User: Which surface of the target does this minibinder cover? The target is D-alanine-D-alanine ligase from the Bacteroidota/Chlorobiota group, possibly just one domain.

Target sequence: MIRRLEQRDRSDLIEVINSIEIFKPEEKITAIELIDAALENKEKDEYSYSIFIYEYDNKAVGYHCVGKRYMTEGTFDLYWIVIDTKHQSKGIGKKLLRHAEEFVLERKGFLILAETSSQPGYEGTRKFYLKNNYEVLAEIKNFYKVNDNLIIFGKYLTK

Starting binder: MYTREELEEMYKIARILRNAALEKLAKYFGSGASEYYNEQEVQAYRALAQKYRQKMIDAEAQM

Here is the predicted structure of the unmutated complex.
């Protein structure tokens, strides 16, 4: 079941974040700050990002973080999809992605973007978006550093 | 002193700016930029987010 983040989910999501071994300490801090800001946000504030959790066996085991890109008519950023390592490869990522797209449509959005790296460690992420009908809308060579490109995946949404 | 309307506007502006600072960090970490790491820039954006969160708290406390 996918539902909006509530205060009671916070401890479960900290466990999810901590299960991701490739997350650096500063990355974990940022993830927690985003969760806390989402808990403070009012639901109908169009300039606030939202977090929705995937609940399994009465625990939050994954989430997505999506927000409207400031100063656009209908472009949203999908910042993160995070799933507890023990629950990966069970279709949860696709369900969270579909939910984020539906949420964007409900908020009158028509474009959802996901930014990632060209580094080999992000190949799984790139394949995930391609399998879900996202397009590479832009690739900027050496954006982060030499041999590390910015890749912007996007999907134009229709009802 | 500020009116309630002014305090609500101050709160909204601070929330937008806090979220913008956090979004910069989220995009930085979420896209592989962690191999290129600038501690001073990360700490600056974190400090900005904290500063604007405090402004939200201060404005709300006056309502």
């Amino acid at each position: 079941m996918i539902r909006r983040l509530e205060q009671r989910d916070r401890s479960d999501l900290i466990e999810v974040i901590n299960s991701i071994e490739i997350f650096k300490p500063e990355e974990k801090i940022t993830a927690i700050e985003l969760i806390d800001a989402a808990l403070e946000n009012k639901e109908k504030d169009e300039y606030s990002y939202s977090i929705f959790i995937y609940e399994y066996d009465n625990k939050a085991v994954g989430y997505h973080c999506v927000g409207k890109r400031y100063m656009t008519e209908g472009t949203f950023d999908l910042y993160w999809i995070v799933i507890d390592t023990k629950h990966q490869s069970k279709g949860i990522g696709k369900k969270l992605l579909r939910h984020a797209e539906e949420f964007v449509l409900e908020r009158k959005g028509f474009l959802i973007l996901a930014e990632t790296s060209s580094q080999p460690g992000y190949e799984g992420t790139r394949k995930f978006y391609l399998k879900n009908n996202y397009e590479v809308l832009a690739e900027i060579k050496n954006f982060y550093k030499v041999n590390d490109n910015l890749i912007i995946f996007g999907k134009y949404l229709t009802k | 002193m500020y009116t309630r309307e002014e305090l609500e506007e101050m709160y909204k502006i601070a929330r937008i700016l806090r979220n913008a600072a956090l979004e910069k960090l989220a995009k930085y970490f979420g896209s592989g930029a962690s191999e290129y790491y600038n501690e001073q820039e990360v700490q600056a954006y974190r400090a900005l987010a904290q500063k604007y969160r405090q402004k939200m708290i201060d404005a709300e406390a006056q309502m």

Advisor: Its two helices and connecting loop cover an acidic helix around target Glu33, strands around Tyr79, and neighboring tyrosine-rich loops. Every structure and binding outcome here is computed by a model, not measured. Each variant is made from and compared with the best design so far, and only improvements carry forward.

User: With binder Val42 to Lys, is the variant predicted to hold on as well as before?

Advisor: No, less well. Like valine, this lysine on the second helix only grazes target Glu26, so the opposite charges form no salt bridge. The binder's loop also loses some packing, for no obvious reason.

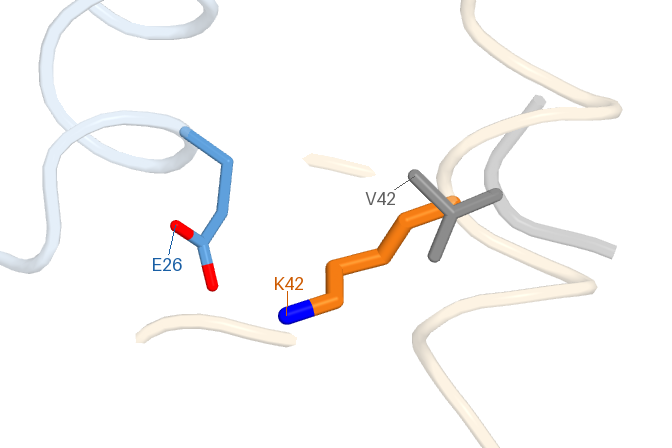
Val42 to Lys near target Glu26, with the old side chain gray, the new one orange and target residues blue. Throughout, dashed lines are the polar contacts of just the one model drawn; some don't hold up in repeat predictions, and the text doesn't count them.

User: Were the binder to carry Glu23 to Lys, how would it fare?

Advisor: Likely better, making this the best design so far. On the first helix, glutamate hydrogen-bonded to target Tyr79. Lysine bonds to the backbone of target Glu46, Tyr47, Ser48 and Lys68, and packs against Tyr49, Tyr70 and Tyr79. Backbone carbonyl oxygens probably welcome its positive tip, while the rings shelter its stem.

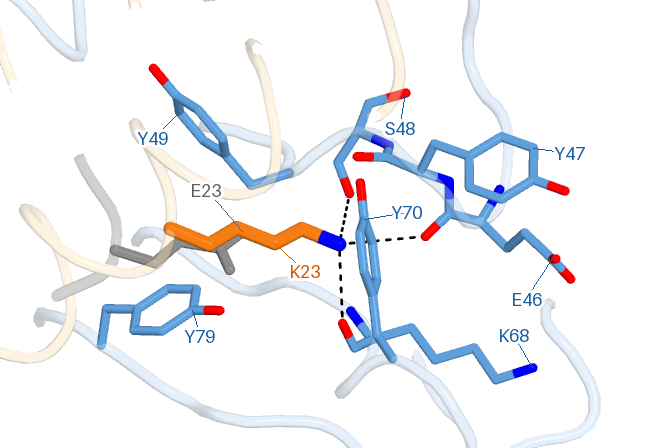
Glu23 to Lys among target Glu46, Tyr47, Ser48, Tyr49, Lys68, Tyr70 and Tyr79.

User: What affinity change is expected from Lys23 to Asp, Leu25 to Val, Ala26 to Leu and Glu35 to Gln?

Advisor: A large decrease. Short, negative Asp23 loses lysine's backbone bonds, a plausible cause, though no mutation is isolated. New contacts do not compensate: Val25 packs against target Thr30, Leu26 reaches target Tyr49, and Gln35 bonds to target Ser117 and Asp148.

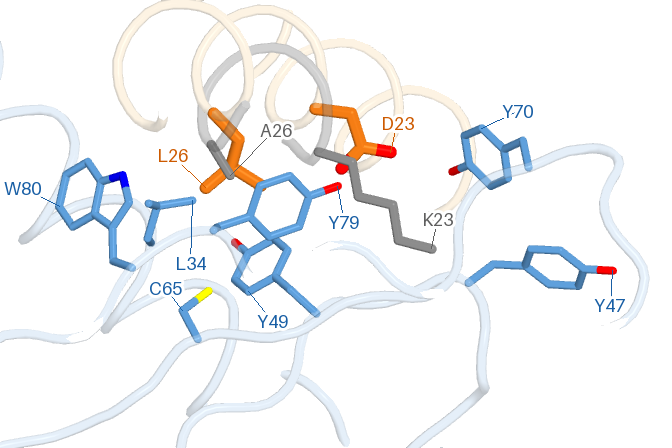
Lys23 to Asp and Ala26 to Leu near target Leu34, Tyr49, Tyr70 and Tyr79.

User: Does Arg46 to Trp send predicted binding up, down or neither?

Advisor: Sharply down. From the second helix, arginine hydrogen-bonded to target Thr30 and formed a salt bridge with Glu33. Tryptophan only rests against target Ile29, suggesting that this acidic patch values charge over bulk.

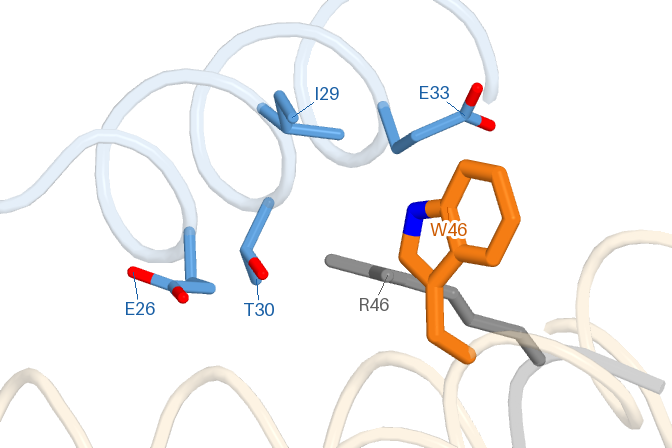
Arg46 to Trp beside target Glu26, Ile29, Thr30 and Glu33.

User: Should Ala26 to Ser be avoided?

Advisor: Yes, modelled binding drops. Alanine, on the first helix, nestled against target Leu34 and Tyr79, whereas serine barely meets them. Its hydroxyl probably suits this nonpolar spot poorly, and binder Lys23 loses some backbone bonds too.

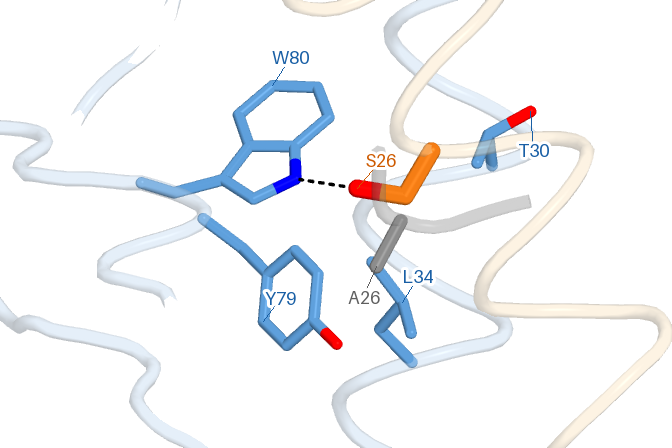
Ala26 to Ser near target Thr30, Leu34, Tyr79 and Trp80.

User: Does the Ala20 to Glu variant keep its predicted grip?

Advisor: No, it weakens. Alanine packed against target Tyr70, which glutamate only brushes. Binder Ile16 and Lys23 also lose contacts with that tyrosine, so the larger, charged side chain may disturb the first helix's fit.

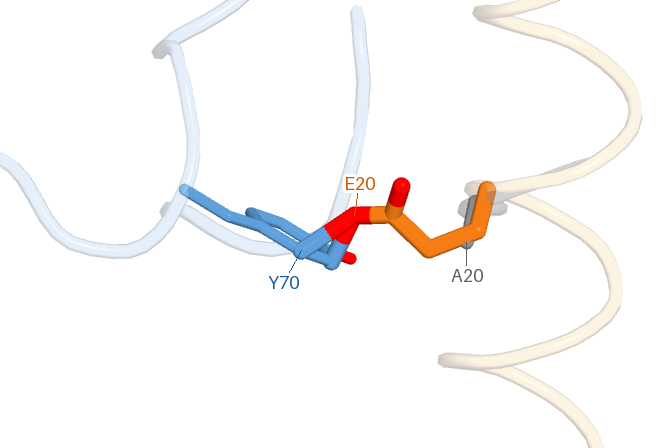
Ala20 to Glu beside target Tyr70.

User: How would Glu35 to Pro fare?

Advisor: Likely worse. This loop glutamate paired with target Lys24, and both hydrogen-bonded to and packed against Tyr122. Proline scarcely reaches that ring, and its rigidity may constrain the loop.

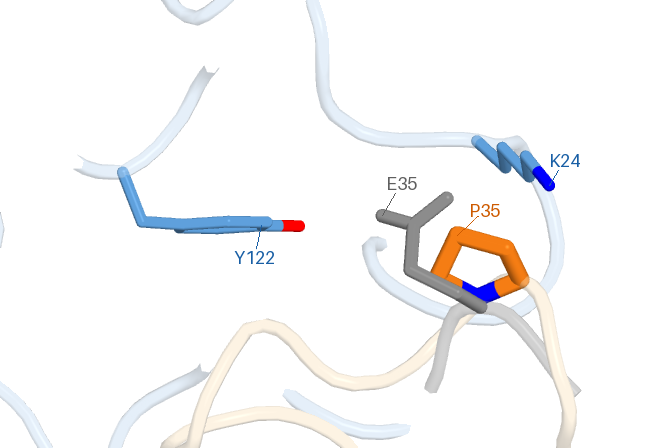
Glu35 to Pro near target Lys24 and Tyr122.

User: What is expected of affinity with Arg15 to Leu, Ile16 to Val, Leu25 to Asp and Glu35 to Asn?

Advisor: A large decrease, with no reliable placement of the binder. Previously, Arg15 formed a salt bridge with target Asp45, which leucine cannot, and Ile16 packed against target Tyr47 and Tyr70. The blame cannot be divided among these mutations.

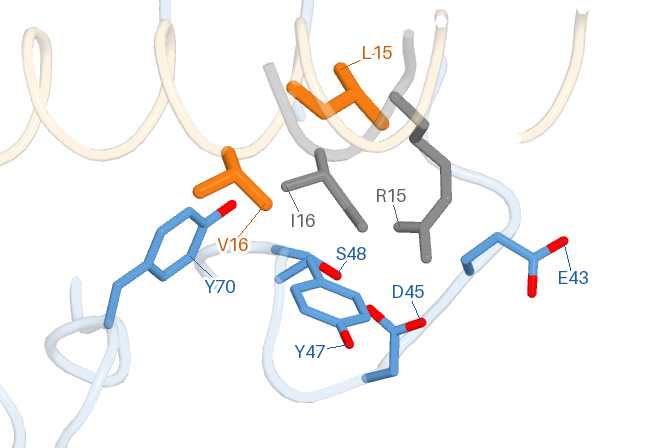
Arg15 to Leu and Ile16 to Val, overlaid on the earlier pose near target Glu43, Asp45, Tyr47 and Tyr70.

User: Which way does predicted binding move with Ile16 to Gln and Tyr36 to Phe?

Advisor: Far down. Polar Gln16 gives up isoleucine's packing against target Tyr47 and Tyr70. In the loop, Phe36 still meets target Tyr144 and Lys145 but, lacking a hydroxyl, loses the bond to Asp148. Either loss could matter.

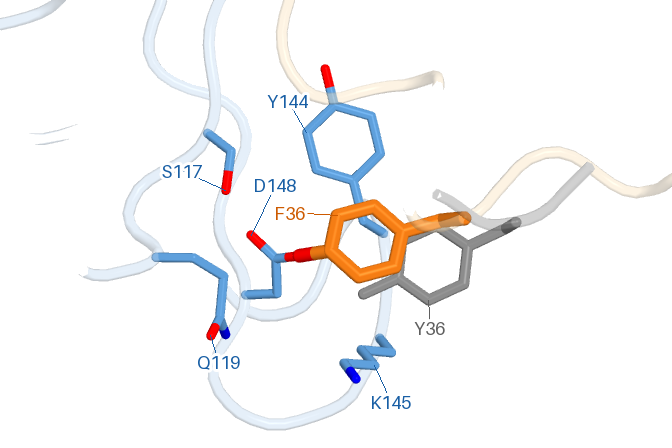
Tyr36 to Phe near target Tyr144, Lys145 and Asp148.

User: Is Glu35 to Leu one to avoid?

Advisor: Not necessarily; it is predicted to be neutral, so glutamate stays. Leucine loses the salt bridge to target Lys24 but packs against Gln119 and Tyr122. Alongside the proline result, this suggests that packing or loop flexibility matters more here than charge.

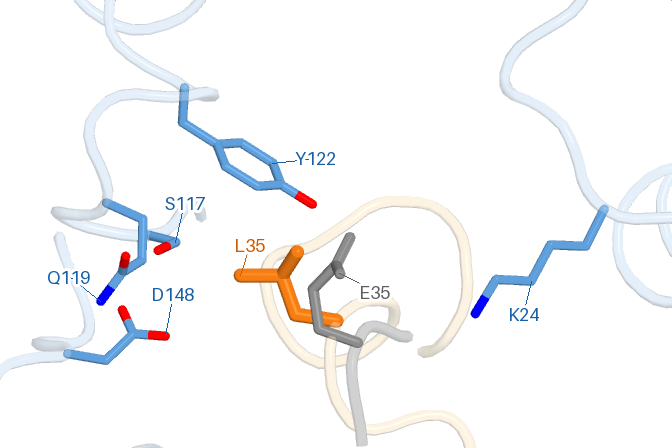
Glu35 to Leu near target Lys24, Gln119 and Tyr122.

User: With Phe29 to Gly, Ala33 to Leu, Tyr37 to Leu and Arg46 to Lys, is the modelled hold as good as before?

Advisor: Yes, and better, so this becomes the best design so far. In the loop, Leu33 packs against target Thr116, Ser117, Tyr122 and Tyr144, where alanine only grazed Tyr144. Gly29 and Leu37 surrender their predecessors' packing around target Glu26, while Lys46 preserves the bonds to target Thr30 and Glu33. No single mutation can take the credit.

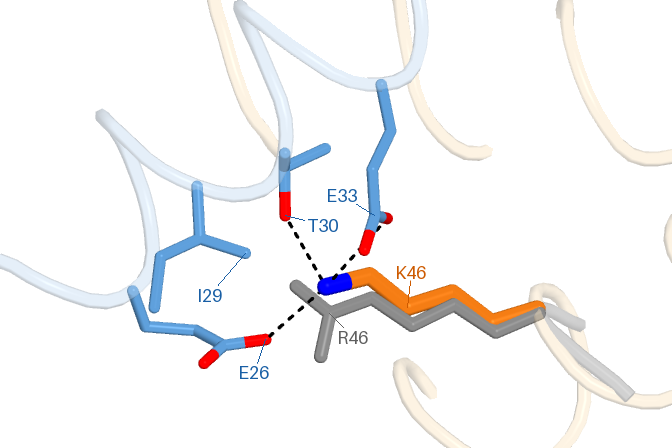
Arg46 to Lys beside target Glu26, Ile29, Thr30 and Glu33.

User: How would the binder do with Lys23 to Met and Leu33 to Gly?

Advisor: Likely far worse, with no dependable pose. Methionine resembles lysine's stem but lacks the charged tip that bonded to the target backbone, and glycine removes Leu33's packing. Their effects cannot be separated.

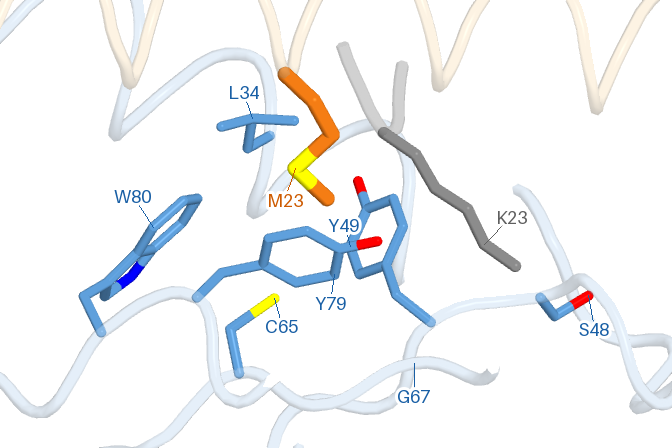
Lys23 to Met near target Ser48, Tyr49 and Tyr79.

User: What affinity change is expected for Ile16 to Leu, Asn19 to Ile, Leu22 to Phe and Lys27 to His?

Advisor: A large decrease, and the binder's position becomes uncertain. All lie on the first helix. Leu22 fitted against target Leu34, Ala37 and Tyr49, where phenylalanine might crowd, and mostly neutral histidine would poorly replace Lys27's salt bridge with target Glu115. Neither explanation is tested alone.

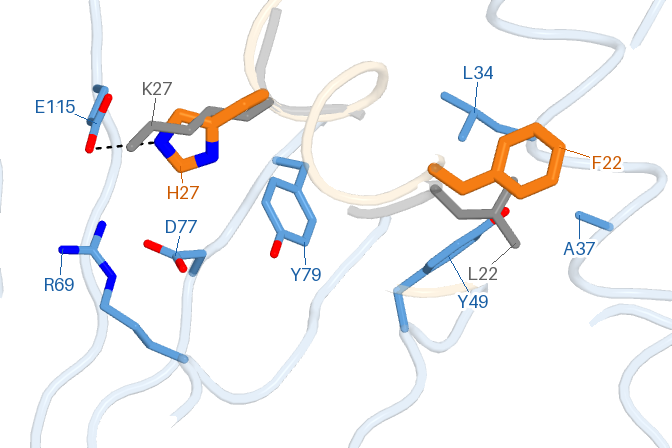
Leu22 to Phe and Lys27 to His near target Leu34, Ala37, Tyr49, Asp77 and Glu115.

User: Is predicted binding up, down or flat with Gly32 to Gln and Leu33 to Ala?

Advisor: Up, and this pair joins the best design so far. Gln32 packs against target Trp80, replacing glycine's backbone bond to Tyr122. Ala33 trades leucine's packing for a backbone-to-backbone hydrogen bond with target Ser117. Binder Ala26 also bonds to target Trp80 through backbone, and binder Lys27 pairs with target Asp77. The loop may sit better, though neither mutation is isolated.

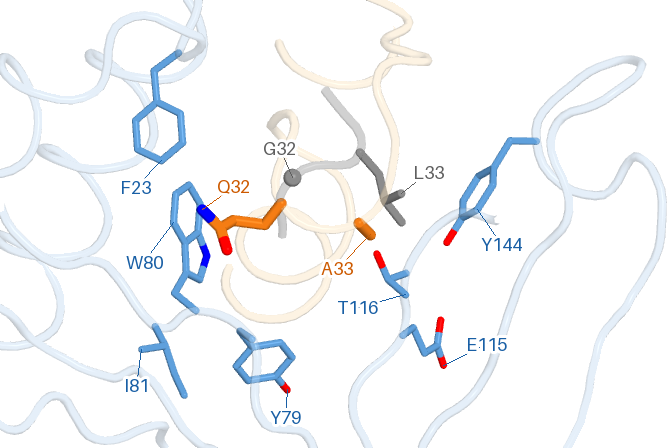
Gly32 to Gln and Leu33 to Ala near target Trp80, Glu115, Thr116 and Tyr144.

User: Should a designer avoid Lys23 to Pro?

Advisor: Yes, predicted binding falls steeply, and no convincing complex emerges. Proline cannot supply lysine's bonds to the target backbone and may also kink the first helix.

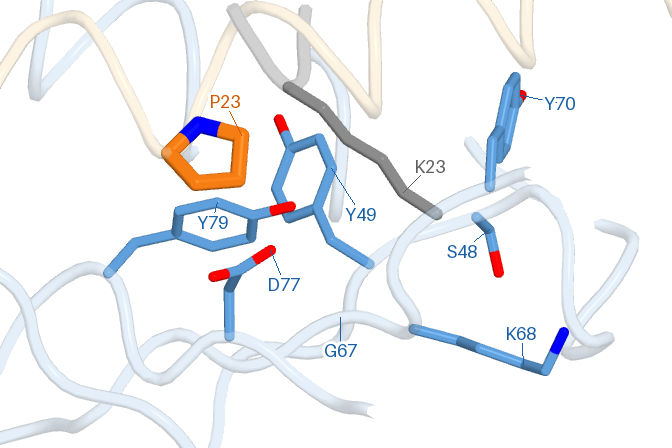
Lys23 to Pro, overlaid on the earlier pose near target Ser48, Tyr49, Lys68, Tyr70 and Tyr79.

User: With Ala26 to Asp and Tyr36 to Arg, is the binder expected to hold on as well?

Advisor: No, far less well, and its placement is unresolved. Aspartate would bring charge to alanine's nonpolar spot by target Leu34 and Tyr79. Arginine would bring like charge toward target Lys145, where tyrosine packed. Either could be responsible.

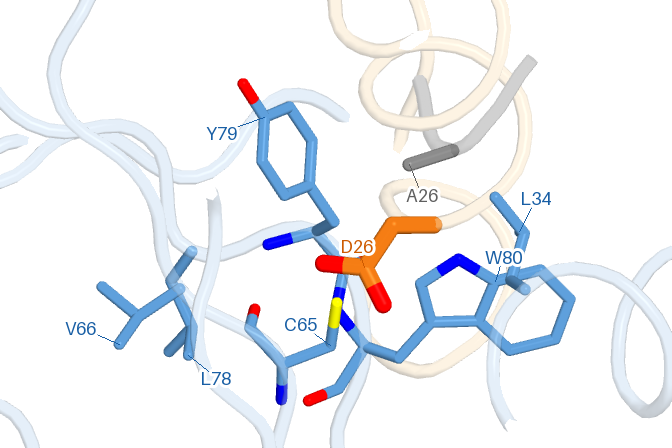
Ala26 to Asp, overlaid on the earlier pose near target Leu34, Tyr79 and Trp80.

User: How would Asn19 to Phe with Gly29 to Lys fare?

Advisor: Likely much worse. Asn19 lay against target Tyr47 and Ser48; phenylalanine shifts to Asn41, Ser48 and Tyr49. Lys29, like glycine, hardly meets the target. Binder Ile16, Ala20 and Lys23 all lose contacts, so the ring may displace the helix, though Lys29 could contribute.

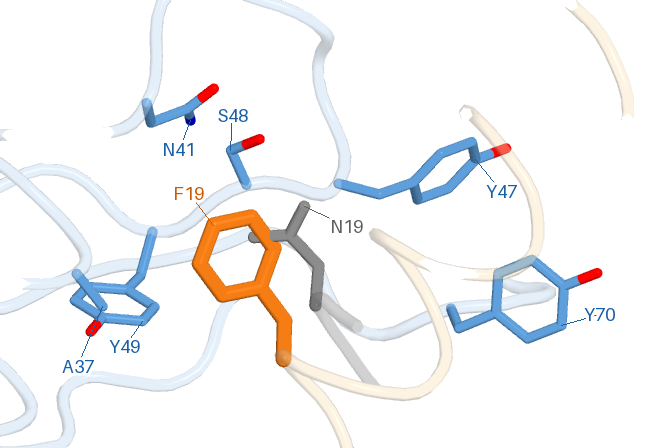
Asn19 to Phe among target Asn41, Tyr47, Ser48 and Tyr49.

User: What should Ser34 to Asn do to predicted affinity?

Advisor: Lower it greatly. This loop serine hydrogen-bonded to target Asp148, bonded through backbone to Tyr122, and packed against Tyr144. Asparagine keeps no stable contact, and binder Lys27 loses its bridge to target Asp77. The longer side chain perhaps unseats the loop.

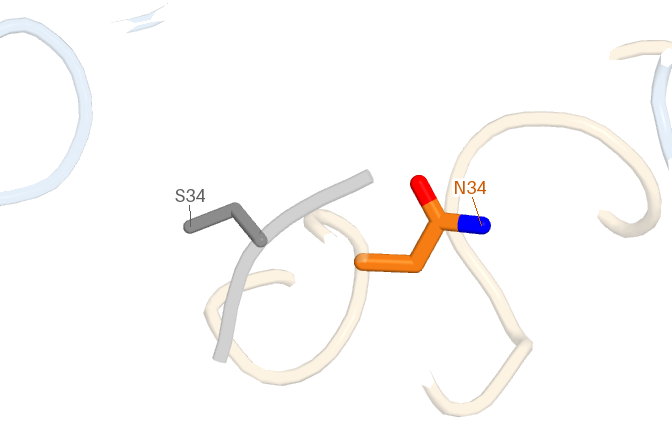
Ser34 to Asn, with the old binder overlaid on the new pose and no target residue near enough to draw.

User: Which design comes out best, and what does this target want?

Advisor: The best carries Glu23 to Lys, Phe29 to Gly, Gly32 to Gln, Tyr37 to Leu and Arg46 to Lys, with position 33 back at alanine. It is predicted to bind far better than the starting design, with a confidently modelled interface.

Final binder: MYTREELEEMYKIARILRNAALKKLAKYGGSQASEYLNEQEVQAYKALAQKYRQKMIDAEAQM

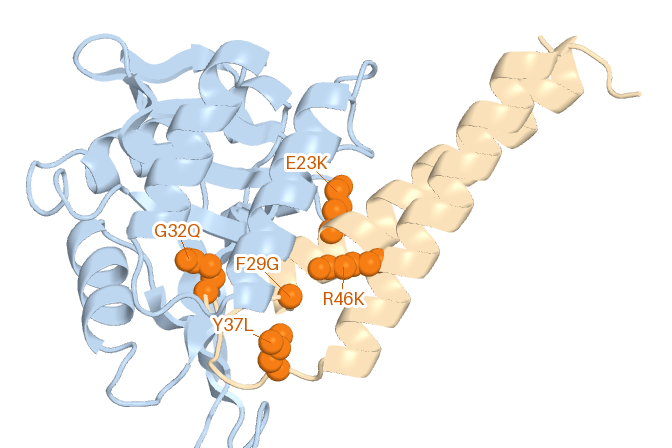
The whole final complex, with the target pale blue, the binder pale orange and side chains that differ from the start as orange spheres.

The predictions favor lysine at binder position 23, reaching backbone oxygens among the target's tyrosines. Around it they favor small, nonpolar Ala20 and Ala26 and, on evidence from combined mutations only, Ile16, Asn19 and Leu22. Positive side chains meet the target's acids: binder Arg15 pairs with Asp45, Arg18 and Arg53 with Glu40, Lys27 with Asp77 and Glu115, and Lys46 with Glu33.

In the binder's loop, the predictions favor Gln32 together with Ala33, and a small serine at 34 near target Asp148, while position 35 accepts glutamate or leucine. They argue against proline at 23 or 35, polar replacements at 20 or 26, asparagine at 34, tryptophan at 46, and lysine at 42, where added charge forms no salt bridge.